# Side-chain changes in a minibinder against a Bacillaceae thioredoxin family protein

The target is a thioredoxin family protein from Bacillaceae.

Target sequence: MIELQPKQWTEFTKQHGVHYVYFYTPLCGTCQLATKMLKVVGEALDVNIFSCNLNFIPEKARQYEIESVPCLTIWRDGTIIEKIYAFHSVQHLYEIIKRYE

Starting minibinder sequence: MKEKKIKKIFKLLKDLGEDQFPLQGKFNYKIKMKETRKGNTVTLTVEFEDEDGDPLFTFKIKIN

Structure prediction before any mutation:
Amino acid sequence: MIELQPKQWTEFTKQHGVHYVYFYTPLCGTCQLATKMLKVVGEALDVNIFSCNLNFIPEKARQYEIESVPCLTIWRDGTIIEKIYAFHSVQHLYEIIKRYE
Amino acid sequence: MKEKKIKKIFKLLKDLGEDQFPLQGKFNYKIKMKETRKGNTVTLTVEFEDEDGDPLFTFKIKIN
Repeated sequence: MIELQPKQWTEFTKQHGVHYVYFYTPLCGTCQLATKMLKVVGEALDVNIFSCNLNFIPEKARQYEIESVPCLTIWRDGTIIEKIYAFHSVQHLYEIIKRYE
Repeated sequence: MKEKKIKKIFKLLKDLGEDQFPLQGKFNYKIKMKETRKGNTVTLTVEFEDEDGDPLFTFKIKIN
């Protein structure tokens, strides 16, 4: 899992194809579990999942209408095409991401 | 090599188990992993069990 720094955001949004960004904050208790679930899924599918600490870029929460953390976003050609707030299980996240792989 | 990936997944599952049970080291759990191979696909069936052997949760993931 690769941490997306605030300064990298502009170039990230110009990339083509499907990308995964997971939004979190350090004080989010459920985010620790969500992070570890996504690490399993990313390894199983050979997918890079980017992580983004919203405390460093709070304007993005408003811009992209991120209502709560943890939040997995799926991007296609610089646009969010799906937001997932319910991290029910490793299997659930695995099946969601697998649809785009 | 799929063996290295399976070992790494197991390590990540141990980390996941530690967060599920925040009373660090005081809750005993066991992770069972079963490999099933069909063609080029390996299916890992993963089960977390408590110390009495009762299932906590189960899931399956596929590796191609």

All structures and effects on binding described here come from computation, and none has been tested by experiment.

## The binder's helix and sheet

The first mutant carries K34→V, and predicted binding is unchanged relative to the parent, meaning the best design so far. Position 34 lies in the binder's first strand, where neither lysine nor valine makes a steady contact with the target. Valine generally suits a β-strand, but that brings no evident benefit here, and the parent keeps K34.

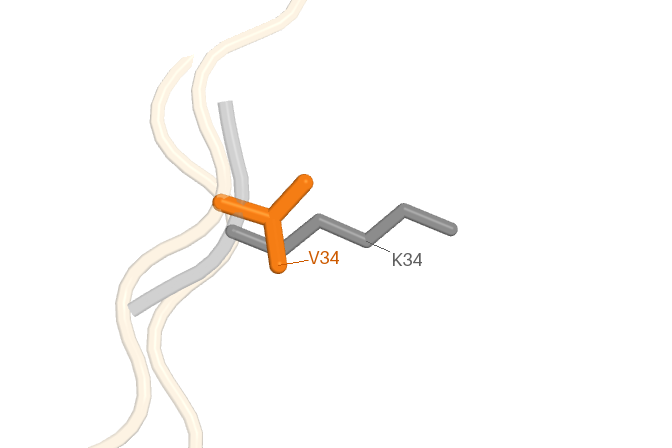
The binder's K34→V edit, with the old side chain in gray and the new one in orange; target residues, blue in these close-ups, are too distant to appear. In every panel, a dashed line is a polar contact in that particular model; the text goes by what most predictions agree on, which may be fewer bonds.

Combining K8→L, L16→G and F59→K is expected to reduce affinity greatly. In the parent's helix, K8 forms a salt bridge with target E43, while L16 rests against target L33, K36 and M37. F59, in the binder's third strand, meets target V90 and Q91. The mutant cannot be placed on the target with confidence, so its contacts are unknown. It gives up a charge pair, puts a flexible glycine in the helix and brings a charge to a largely nonpolar contact. Any of these could contribute, and none is retained.

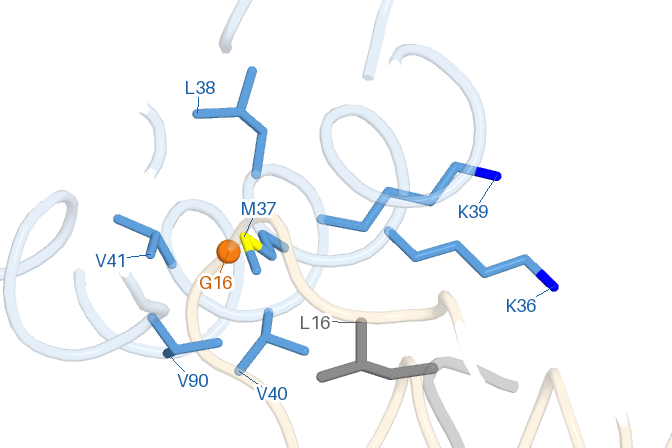
The binder's L16→G edit, with the mutant laid onto the parent's pose near target K36, M37, V40 and V90.

With I9→L, L16→T and K60→R, predicted affinity decreases. Binder I9 originally lies against target E43 and A44, and the third-strand residue K60 hydrogen-bonds to target Q91 through its backbone, a bond that arginine could in principle preserve. Threonine is shorter than the leucine that reaches target L33, K36 and M37, and it is less favorable in a helix. The modelled pose is uncertain, however, and the effects of the edits cannot be separated. The parent stands.

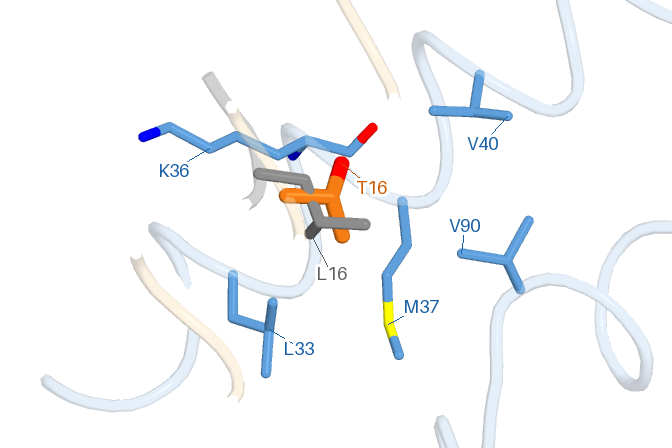
The binder's L16→T edit beside target L33, K36, M37, V40 and V90.

The single edit F59→L leaves predicted binding essentially unchanged. From the binder's third strand, leucine touches target V90 and Q91 just as phenylalanine does. This suggests that a medium-sized nonpolar side chain is sufficient and that the aromatic ring is dispensable. With nothing gained, F59 stays.

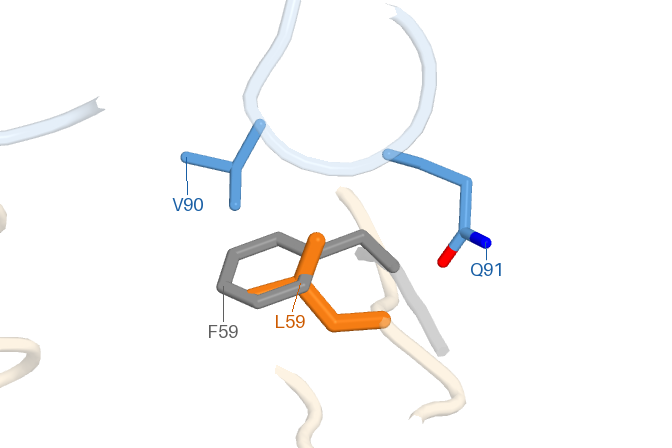
The binder's F59→L edit next to target V90 and Q91.

## The margins of the interface

Predicted binding is improved in the mutant bearing F10→L, D19→E and K38→D. In the binder's helix, D19 contacts only target K36, with which it forms a salt bridge. The longer glutamate keeps that bridge and also reaches target Q32 and L33. Binder positions 10, in the helix, and 38, in the first strand, have no steady target contact before or after. Meanwhile, the backbone hydrogen bond from binder D15 to target K36 disappears, as does the contact between binder L16 and target L33. The added reach of E19 is a plausible source of the gain, although no mutant isolates it. All three edits pass into the new parent.

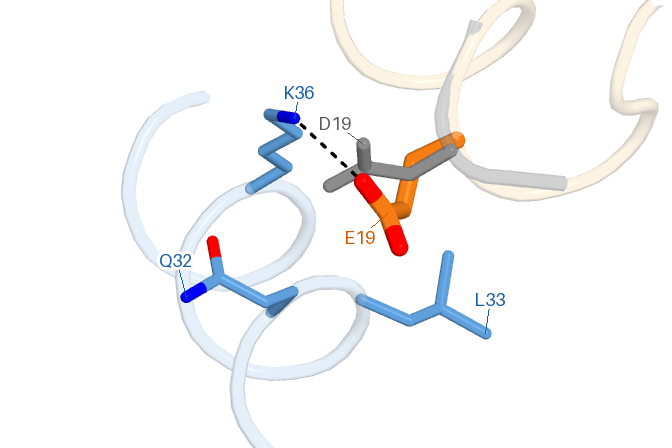
The binder's D19→E edit alongside target Q32, L33 and K36.

The set Q20→A, M33→A and K62→T is expected to enhance affinity. In the binder's third strand, K62 places a positive charge near target K98. Threonine removes that like-charge pairing, keeps the backbone hydrogen bond to target Y94 and is well suited to a strand. In the helix, A20 only grazes target L33, against which Q20 had rested, but binder L16 regains its contact with that residue. Binder position 33, in the first strand, has no steady target contact in either form. Relief of repulsion may explain the result, though the credit belongs to the set, which is carried forward whole.

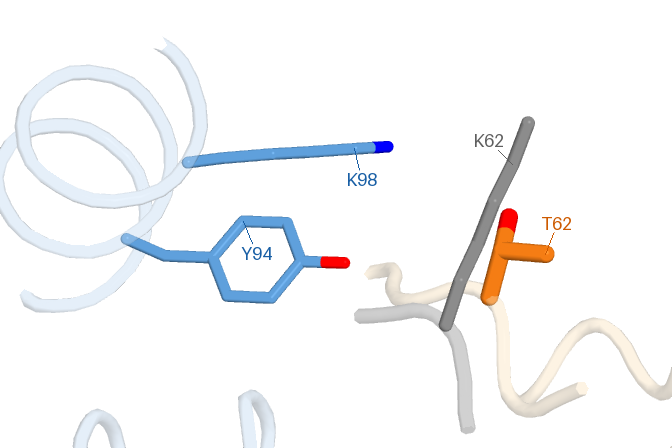
The binder's K62→T edit near target Y94 and K98.

## Contacts along the target's K36–E43 face

For K5→M, L12→F and F57→Y together, predicted affinity decreases sharply. The parent's K5, early in the helix, forms salt bridges with target E43 and D46 and a hydrogen bond to the E43 backbone, interactions that a methionine side chain cannot reproduce. Binder L12 fits against target K39, V40 and E43, where a phenyl ring may be too bulky. Tyrosine adds a hydroxyl to the third-strand side chain that touches target V90. No reliable pose emerges to distinguish these possibilities, and the mutant is set aside.

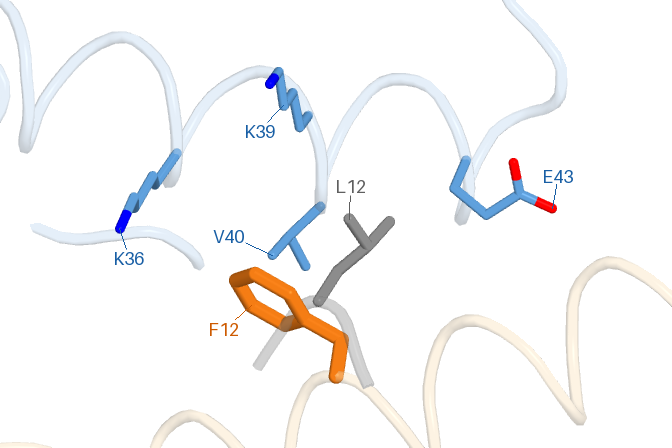
The binder's L12→F edit, with the mutant superimposed on the parent's pose beside target K36, K39, V40 and E43.

On its own, K8→H is expected to reduce affinity substantially. Histidine still lies against target E43 from the binder's helix and even forms a hydrogen bond with it, but the lysine's salt bridge is gone. Because histidine is shorter and mostly uncharged at neutral pH, the likely inference is that this site needs a positive charge on a long side chain. A hydrogen bond appears to be a poor substitute, and K8 is kept.

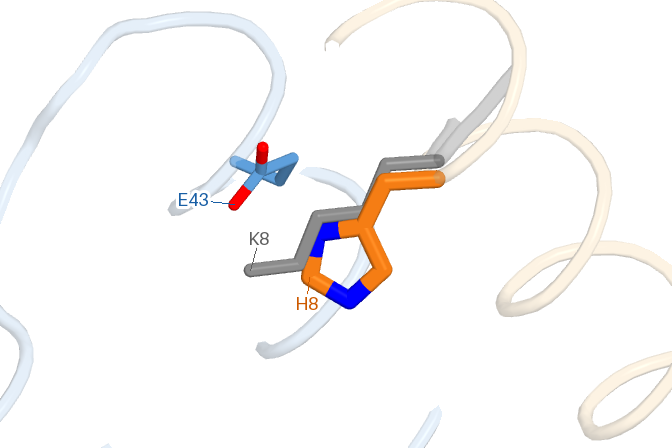
The binder's K8→H edit facing target E43.

The mutant with L13→I, E19→L and F59→W shows a large fall in predicted affinity. In the binder's helix, isoleucine preserves the contact of position 13 with target V40. Leucine at position 19 lies against target Q32, L33 and K36 but cannot form the glutamate's salt bridge with K36. In the third strand, F59 of this parent reaches target V40, V90, Q91 and Y94, whereas tryptophan touches only V90. Both the lost charge pair and a poorer fit of the larger ring could matter. The parent is retained.

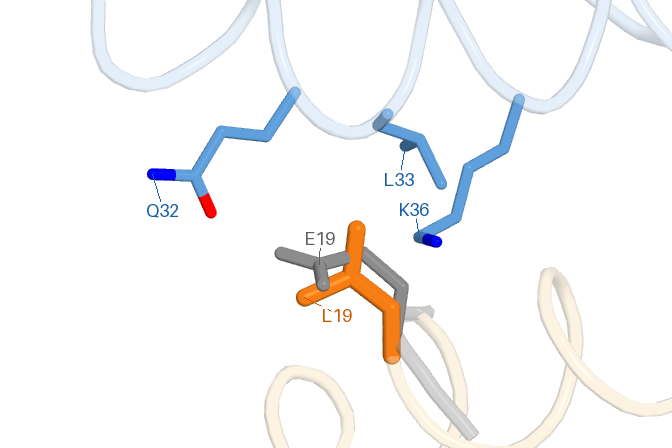
The binder's E19→L edit against target Q32, L33 and K36.

When K5→I, L12→F and A20→K are introduced, predicted binding is strongly reduced. Isoleucine cannot replace the salt bridges from binder K5 to target E43 and D46, and phenylalanine again enlarges the side chain facing target V40. Lysine adds length and charge at a helix position that only brushes target L33. The model gives no dependable placement, and the edits are discarded. Both mutants that replace K5 also carry L12→F, so the importance of these two positions cannot be disentangled.

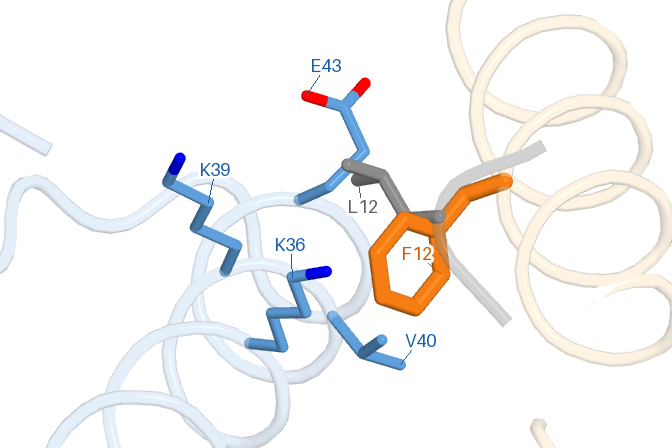
The binder's L12→F edit in the mutant that also carries K5→I and A20→K, laid onto the parent's pose near target K36, K39, V40 and E43.

## Binder positions outside the contact surface

With P55→V alone, predicted affinity increases. This residue sits in the binder loop preceding the third strand, and neither proline nor valine contacts the target steadily. The contacts therefore do not explain the gain. Releasing proline's backbone constraint might help the adjoining strand settle, but that is conjecture. V55 becomes part of the parent.

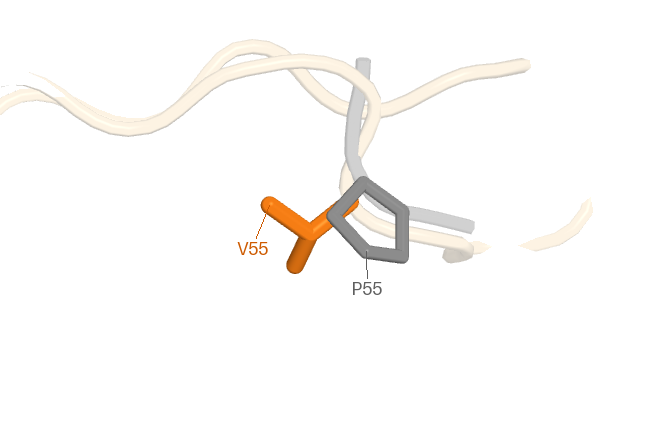
The binder's P55→V edit, with no target residue near enough to be drawn.

The edit P22→K is expected to enhance affinity. Position 22 belongs to the binder's helix and makes no steady target contact with either side chain, yet packing shifts elsewhere. Binder K5 now lies against target E43, and binder I61 gains target V40 and V90. In exchange, binder L16 and F57 lose contact with target V90, and binder F59 with target V40. Proline lacks the backbone NH used in helical hydrogen bonds, so replacing it may regularize the helix and adjust how the binder sits. K22 is carried forward.

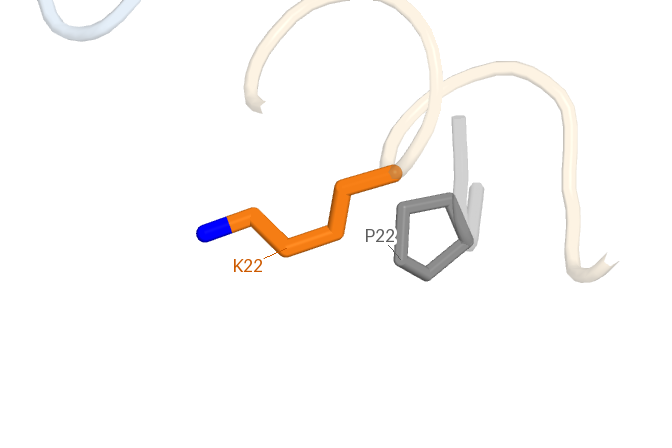
The binder's P22→K edit, with the old binder laid onto the new pose and no target residue within drawing range.

## Nonpolar contacts and the binder's scaffold

Predicted binding is greatly reduced by the combination L16→E, V42→I and F48→A. Glutamate introduces a charge where the helix residue L16 meets target L33, K36 and M37. V42 and F48 lie in the binder's second strand, without steady target contacts. Cutting phenylalanine back to alanine could remove support within the binder's own fold, but the mutant has no well-defined pose and the cause remains open. None of the edits is adopted.

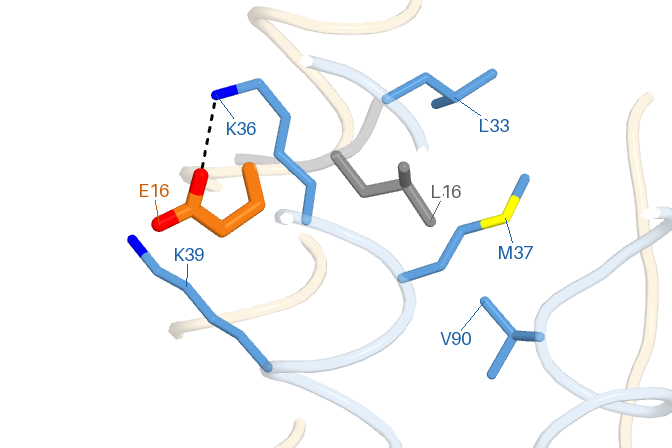
The binder's L16→E edit, from the mutant with V42→I and F48→A, near target L33, K36, M37, K39 and V90.

Tested alone, L16→E leaves predicted binding about the same. Glutamate retains the contact with target M37 but loses those with target L33 and K36, and it forms no salt bridge with that lysine. Full leucine packing thus seems dispensable here. The preceding loss probably involves the second-strand edits, either by themselves or together with E16. The parent keeps leucine.

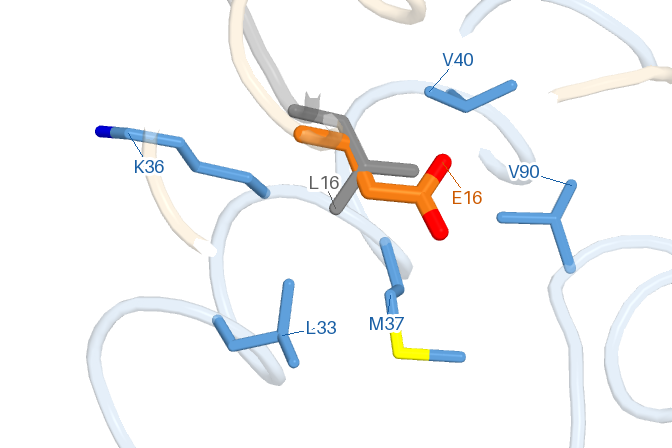
The binder's isolated L16→E edit beside target L33, K36, M37, V40 and V90.

A mutant containing L13→P, I61→F and N64→D is expected to reduce affinity severely. Proline is likely to distort the binder's helix just where L13 meets target V40. Phenylalanine may crowd the site that I61, in the third strand, occupies among target V40, V90 and Y94. The binder's terminal N64 hydrogen-bonds to target Y94 and K98. Aspartate could in principle pair with K98, but the binding mode is too uncertain to show whether it does. The parent is unchanged.

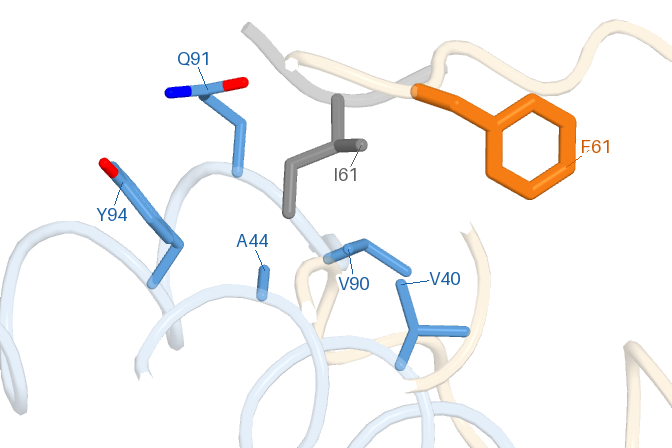
The binder's I61→F edit, with the mutant placed on the parent's pose among target V40, A44, V90, Q91 and Y94.

With L16→E, Q24→G and K32→E, predicted affinity decreases steeply, and no trustworthy pose is obtained. Neither Q24 in the binder's helix nor K32 in its first strand contacts the target steadily in the parent. Since glutamate at the contact position 16 is tolerated alone, the accompanying edits probably contribute. Glycine may destabilize the helix, and the charge reversal may disturb interactions within the binder. This mutant is not kept.

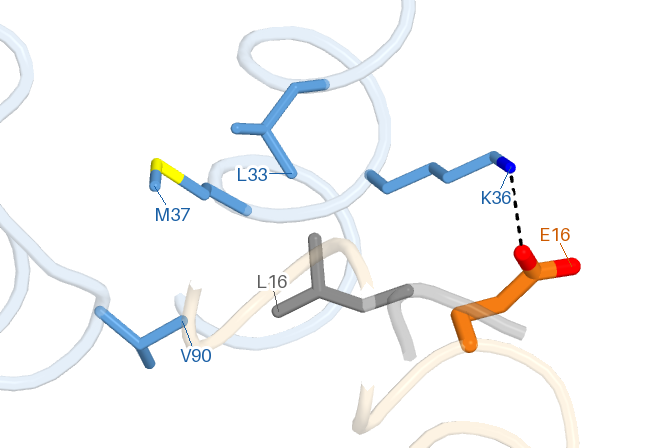
The binder's L16→E edit, from the mutant with Q24→G and K32→E, near target L33, K36, M37 and V90.

## The resulting design and the target's preferences

The best design overall is the P22→K mutant, which also inherits F10→L, D19→E, Q20→A, M33→A, K38→D, P55→V and K62→T. Its interface is modelled with confidence, and its predicted binding is greatly improved over the starting design.

Final minibinder sequence: MKEKKIKKILKLLKDLGEEAFKLQGKFNYKIKAKETRDGNTVTLTVEFEDEDGDVLFTFKITIN

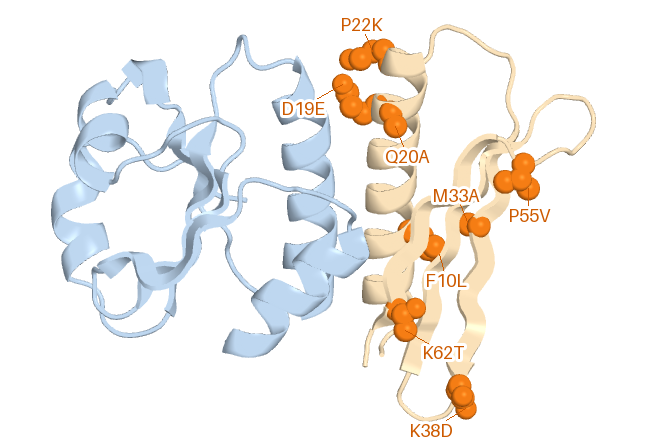
The whole final complex, with the target in pale blue, the binder in pale orange and the side chains that differ from the start as orange spheres.

The predictions favor a binder helix that presents long, positively charged side chains to target E43 and D46. The evidence is clearest for binder K8, which pairs with E43, while support for K5 comes from its salt bridges and from combined edits. Further along, the aliphatic binder residues I9, L12, L13 and L16 cover target L33, M37, V40 and A44, with position 16 also tolerating glutamate. Binder E19 extends the contact to target Q32, L33 and K36, although its salt bridge is not a steady feature of the final model.

On the binder's third strand, the models favor the branched nonpolar residues I61 and I63, which together meet target V40, A44, V90 and Y94. Position 59 accepts phenylalanine or leucine where tested. In the final pose, the backbone of binder T62 hydrogen-bonds to target Q91, and binder N64 bonds to target Y94 and K98. A neutral residue at binder position 62 appears preferable to a lysine close to target K98.

Away from the contacts, the predictions favor lysine at binder position 22 and valine at 55 over the original prolines. They argue most directly against giving up the charge at position 8. With less certainty, because the edits come in groups, they also disfavor larger rings at binder positions 12, 59 and 61, glycine or proline within the helix, and removal of the F48 ring.